Reading a nanobody interface on a sugar epimerase

A glycine, the one residue without a side chain, lay on a strand in the middle of this site, leaving the backbone open to approach. It belonged to the target, dTDP-4-dehydrorhamnose 3,5-epimerase from an Actinomycetes bacterium, and the binder was a 123-residue nanobody. All structures and binding effects here came from computation, not experiment.

Target sequence: MNQEHSRMKIKPGPIEGTHVWQMPHFQDVRGSLKKAYVAGESGSFPVPFQMFEHFFTYSKKNVFRGVHFQGDPHGVSKIVSIVQGKATDFLLDFREDSATYGNLKIQGMNSENPVSIYIPIGVAHGYIALENETIMSYKFDGFFCANCDGGISGEVINDYLPIDFAATIRSERDMNLQRVDSFKYETSCKR

Starting nanobody: QVKLEESGGGSVQAGGSLRLSCAASGHISGIINMGWFRQVPGKEREGVARIANVLKAPWYADSVRDRFTISQDNAKNTVYLQMNSLKLEDTAIYYCTLLRPGEDNPYEEEIVWGQGTQVTVSS

Numbering ran sequentially along each chain, with no antibody scheme. Initially the nanobody's CDR2 loop covered target Gly102 and nearby Leu92, Phe94 and Leu104, CDR1 reached Asn103 and Tyr160, and CDR3 lay along Lys105 to Gly108. Each mutant was made from and compared with the best nanobody so far, called the baseline.

The CDR2 mutant A52H/L55K/A57G was predicted to bind far more weakly. Binder Ala52 had rested on target Gly102, Leu55 on Leu92, Phe94 and Gly102, and Ala57 on Tyr101. The mutant could not be placed reliably, so its contacts were unknown. A charge on that hydrophobic patch was a plausible cause, but the replacements were not separated.

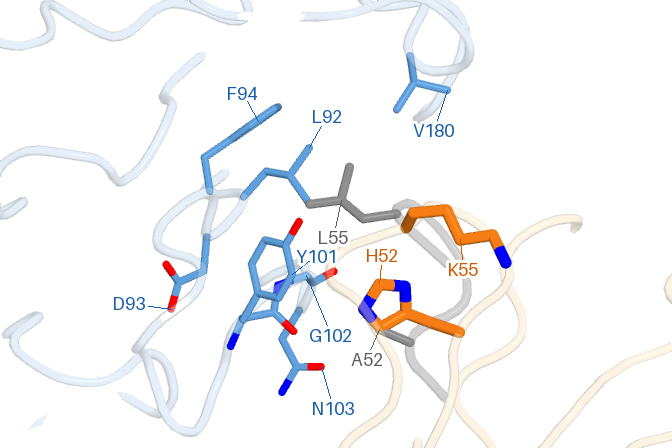
L55K and A52H, laid onto the earlier pose near target Leu92, Phe94 and Gly102, with old side chains gray, new ones orange and target residues blue. These views use one predicted model apiece and draw its polar contacts as dashes; the text follows the consensus of the predictions, so the two can differ.

With A52S, predicted binding became far tighter. Serine kept the packing on target Gly102 and added a hydrogen bond to its backbone, suggesting that a small hydroxyl suited this exposed strand. Binder Ile32 also gained contact with target Leu104 and Tyr160, and binder Trp59 bonded to the Ser98 backbone. This mutant became the baseline.

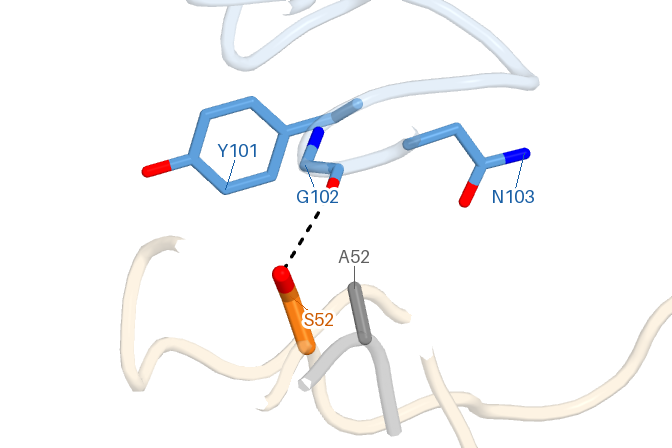
A52S beside target Tyr101, Gly102 and Asn103.

L99I, in CDR3, was predicted to bind more weakly. Leucine had only grazed target Asn103, isoleucine held no lasting contact, and a salt bridge from binder Glu109 to target Lys105 disappeared. Branching nearer the backbone may have disturbed the loop.

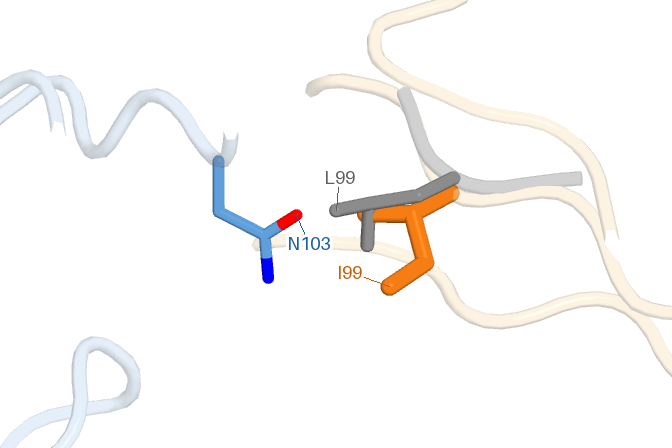
L99I near target Asn103.

For L55R, the prediction was much weaker binding. The CDR2 leucine had nestled among target Leu92, Phe94, Tyr101 and Gly102, whereas arginine left no dependable model of the complex. This single replacement suggested that the patch tolerated a long, charged side chain poorly.

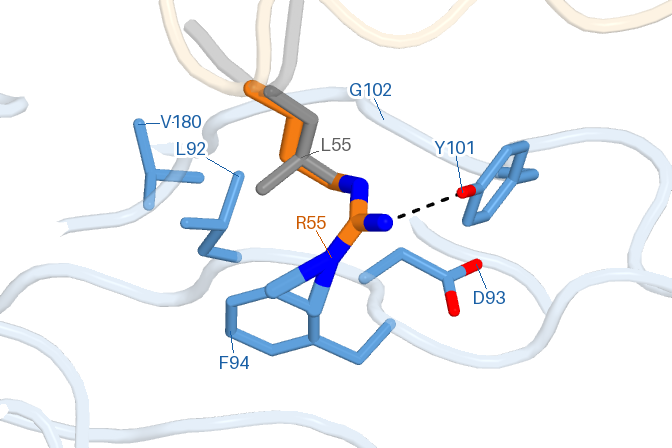
L55R with target Leu92, Phe94, Tyr101 and Gly102.

G30A, in CDR1, left predicted binding about the same. Glycine's backbone hydrogen bond to target Tyr160 gave way to alanine packing against that residue, perhaps an even trade.

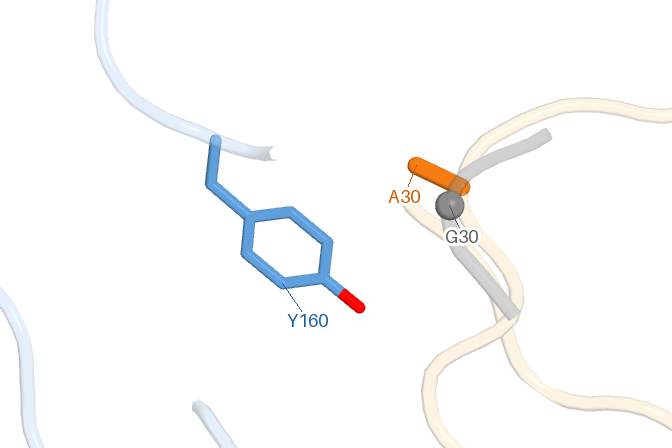
G30A beside target Tyr160.

N33Q/P106W/Y107S was predicted to bind much more weakly. In CDR1, Gln33 preserved the hydrogen bond to target Asn103. In CDR3, Pro106 had brushed target Ile106, while tryptophan lay across Gly108, Met109 and Asn110. Serine lost Tyr107's bonds to target Thr88 and Lys105 and its packing along Ile106 to Gly108. Binder Ile32, Val54 and Trp59 also lost contacts, although Asn105 gained a backbone bond. Removing the tyrosine may have mattered, but it was not tested alone.

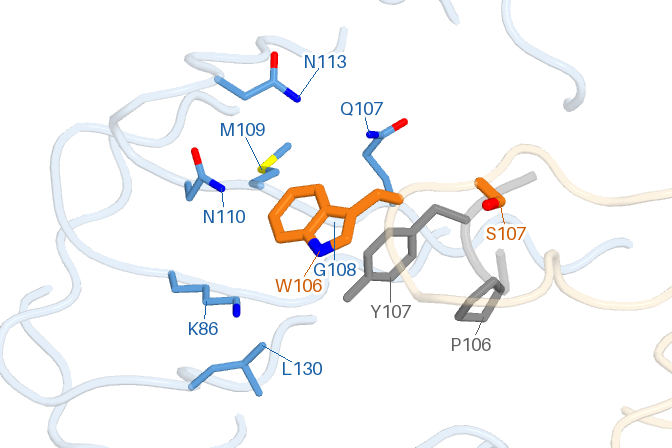
Y107S and P106W near target Gln107, Gly108, Met109 and Asn110.

The mutant G30R was predicted to bind more tightly. Where glycine had bonded through its backbone to target Tyr160, arginine lay against that tyrosine and hydrogen-bonded to the Asp159 backbone. Its length and polar tip probably offered what alanine could not. Binder Tyr107 also gained packing on target Thr88, and Arg30 joined the baseline.

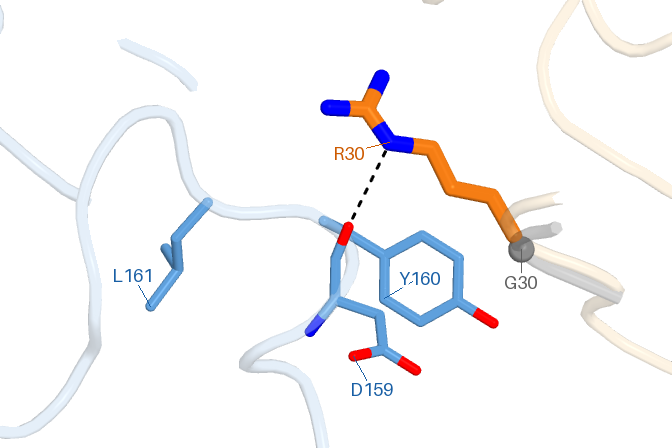
G30R with target Asp159, Tyr160 and Leu161.

Tighter binding was predicted for N53M/G102N/E109N. Binder positions 53 and 102 had lacked stable contacts; now Met53 skimmed target Tyr160, and the Asn102 backbone bonded to target Lys105. Position 109 traded packing on Lys105 for a bond to the target's Leu104 backbone. Binder Glu103 settled against target Ile106, its backbone bonding to Gln107 and Gly108, while binder Ile32 and Pro101 left Tyr160 and Tyr107 lost its Thr88 bond. Better pairing of CDR3 with the strand may have explained the gain, though no single replacement could be credited. All three were carried forward.

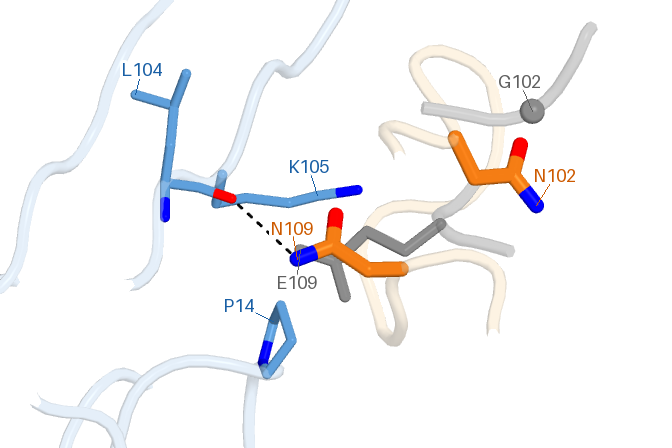
E109N and G102N near target Pro14, Leu104 and Lys105.

E103V made little difference to predicted binding. Valine, like glutamate, touched target Ile106 and bonded through its backbone to Gln107 and Gly108, so the charge appeared dispensable. The baseline kept glutamate.

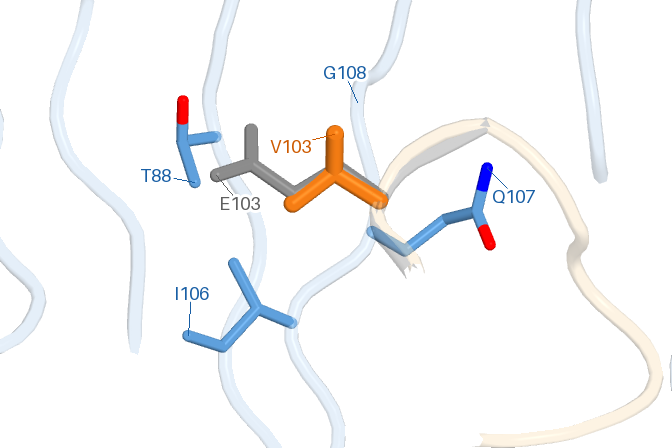
E103V alongside target Ile106, Gln107 and Gly108.

A57S was predicted to bind about as tightly as the baseline. The CDR2 alanine had packed against target Tyr101, which serine only brushed. Unlike at position 52, the hydroxyl found no bonding partner on the target, and alanine stayed.

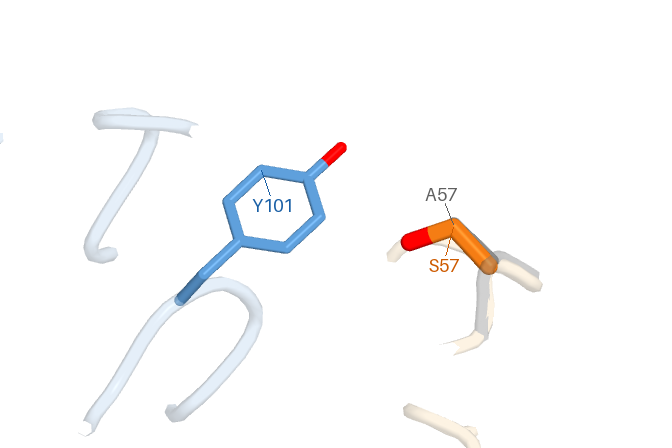
A57S beside target Tyr101.

With R30S/V54K/L55W, the nanobody was predicted to bind far more weakly. Ser30 retained arginine's packing on target Tyr160. Binder Val54 had contacted Leu92, Leu104 and Tyr160, whereas lysine formed a salt bridge with target Asp159. Trp55 kept leucine's contacts with Leu92 and Gly102 but exchanged Phe94 and Tyr101 for Val156 and Val180. The salt bridge seemingly could not repay the disturbed hydrophobic packing, although each replacement's share was unresolved.

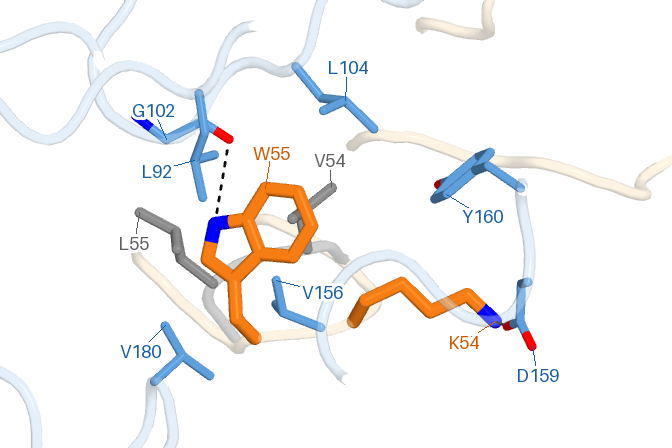
L55W and V54K among target Leu92, Leu104, Val156, Asp159 and Val180.

Predicted binding held roughly steady with R50K. In CDR2, arginine had bonded to the backbones of target Ala99 and Tyr101, and lysine kept only the Ala99 bond. A long, positive donor apparently sufficed, but the baseline retained arginine.

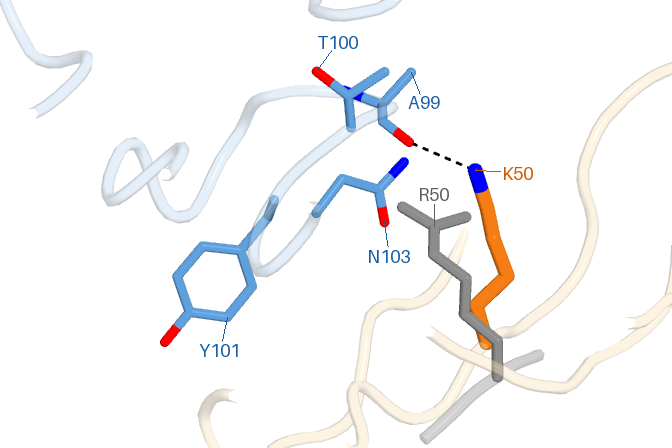
R50K near target Ala99, Thr100 and Tyr101.

N102S was expected to bind much like the baseline. Both residues bonded to target Lys105 through their own backbone, which probably explained why exchanging these side chains mattered little.

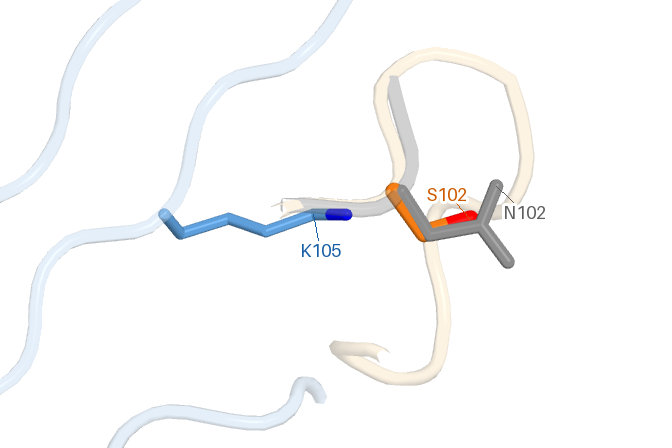
N102S beside target Lys105.

N33A/P106I/N109D brought no clear change in predicted binding. Ala33 gave up the hydrogen bond to target Asn103. Ile106 extended proline's contact with target Val20 to Trp21, Gln107 and Val115, and Asp109 swapped the Leu104 backbone bond for a salt bridge with target Lys105. Elsewhere, binder Arg50 picked up a bond to Asn103 and Glu108 lost one to Lys105. Gains and losses may have cancelled, and none of the replacements was kept.

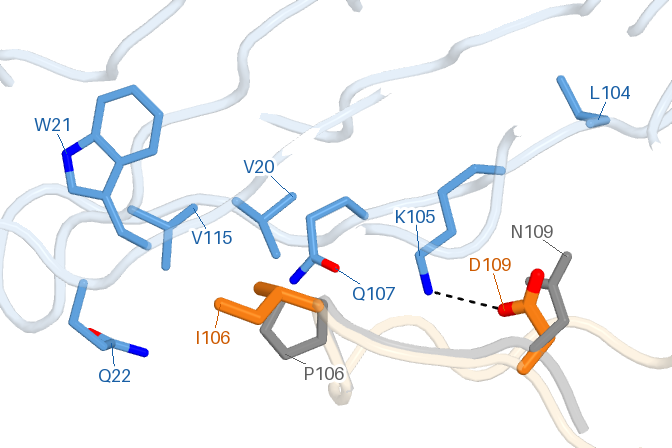
P106I and N109D with target Val20, Trp21, Lys105, Gln107 and Val115.

V54W was predicted to bind about equally well. Tryptophan kept valine's contacts with target Leu92, Leu104 and Tyr160, reached Phe94, Gly102, Asn103 and Val156, and bonded to the Gly102 backbone. However, binder Leu55 lost contact with Leu92, so the larger ring may have partly displaced its neighbour. Valine remained.

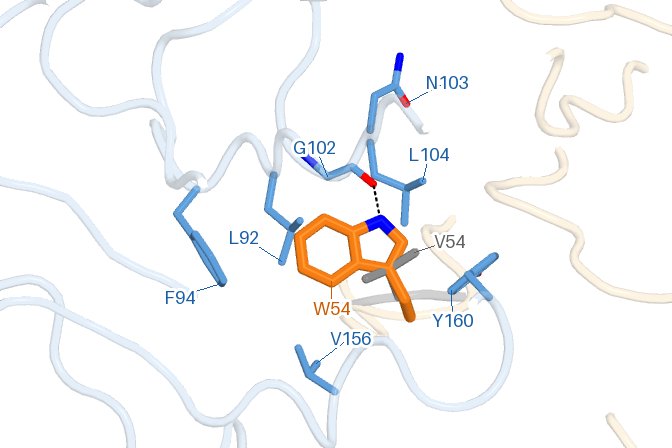
V54W among target Leu92, Phe94, Gly102, Leu104 and Tyr160.

R50L weakened predicted binding. Leucine could not make arginine's bonds to the target's Ala99 and Tyr101 backbones, and it touched Ile10 instead as the nanobody shifted. CDR1 gained contacts, but CDR3 lost some along target Lys105 to Gln107. Together with the lysine mutant, this suggested that a donor at position 50 helped fix the orientation.

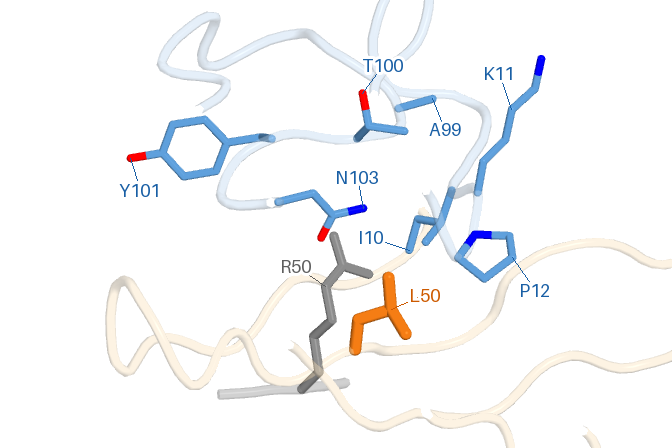
R50L with target Ile10, Ala99 and Tyr101.

For Y107W, predicted binding was essentially unchanged. In this baseline, binder Tyr107 lay against target Lys11 and Val20. Tryptophan kept both contacts and added a bond to the Val20 backbone, while binder Pro106 reached Gln107. The contacts did not explain why these additions brought no benefit.

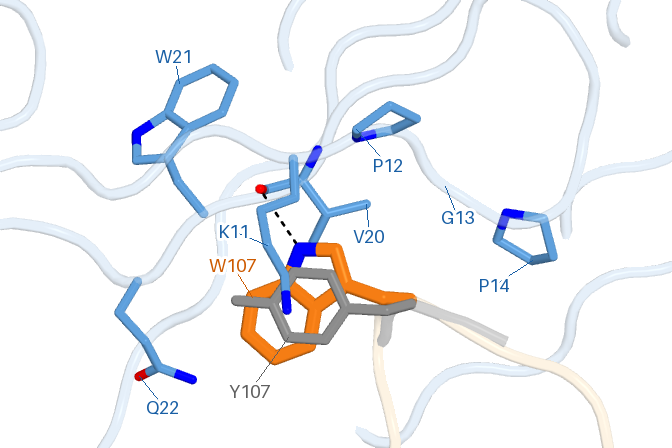
Y107W near target Lys11, Pro14 and Val20.

P106L was predicted to bind with similar strength to the baseline. Leucine added target Gln107 and Val115 to proline's Val20 contact, and binder Pro101 regained Tyr160. The extra packing may have been offset by the loss of proline's rigidity.

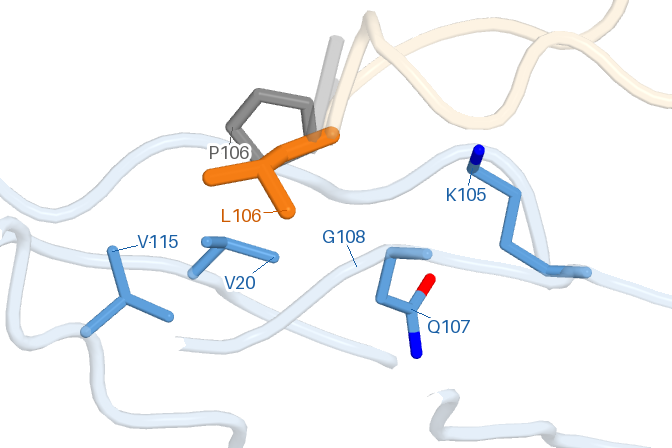
P106L near target Val20, Gln107 and Val115.

The best design overall carried G30R/A52S/N53M/G102N/E109N. It was predicted to bind far more tightly than the starting nanobody, with a confidently modelled interface.

Final nanobody: QVKLEESGGGSVQAGGSLRLSCAASGHISRIINMGWFRQVPGKEREGVARISMVLKAPWYADSVRDRFTISQDNAKNTVYLQMNSLKLEDTAIYYCTLLRPNEDNPYENEIVWGQGTQVTVSS

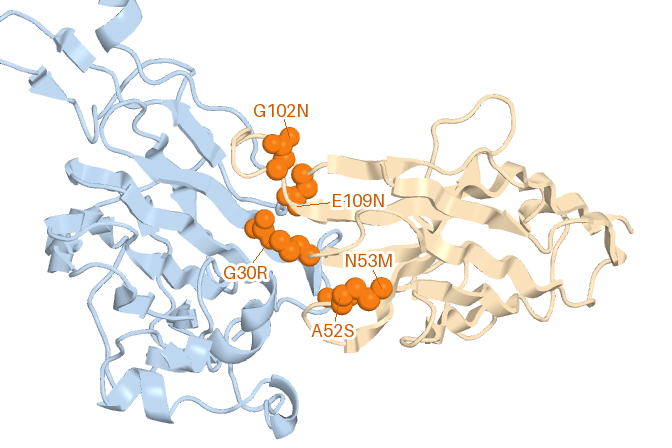
The whole final complex, with the target pale blue, the binder pale orange and side chains that differ from the start as orange spheres.

The predictions favored a binder anchored by CDR2: a small hydroxyl at position 52 for the target's Gly102 backbone, hydrophobic residues at 54 and 55 for the Leu92, Phe94 and Leu104 patch, and arginine or lysine at 50 for the Ala99 backbone. In CDR1 they preferred arginine at 30, beside target Tyr160. They also favored CDR3 hydrogen-bonding along target Leu104 to Gly108, largely through its own backbone, as it did with Met53, Asn102 and Asn109 together. They argued against arginine at 55, leucine at 50 and isoleucine at 99, and, less certainly because other replacements came along, against lysine at 54 or 55 and serine at 107. Simply enlarging the side chain at 54, 106 or 107 added contacts without tightening predicted binding.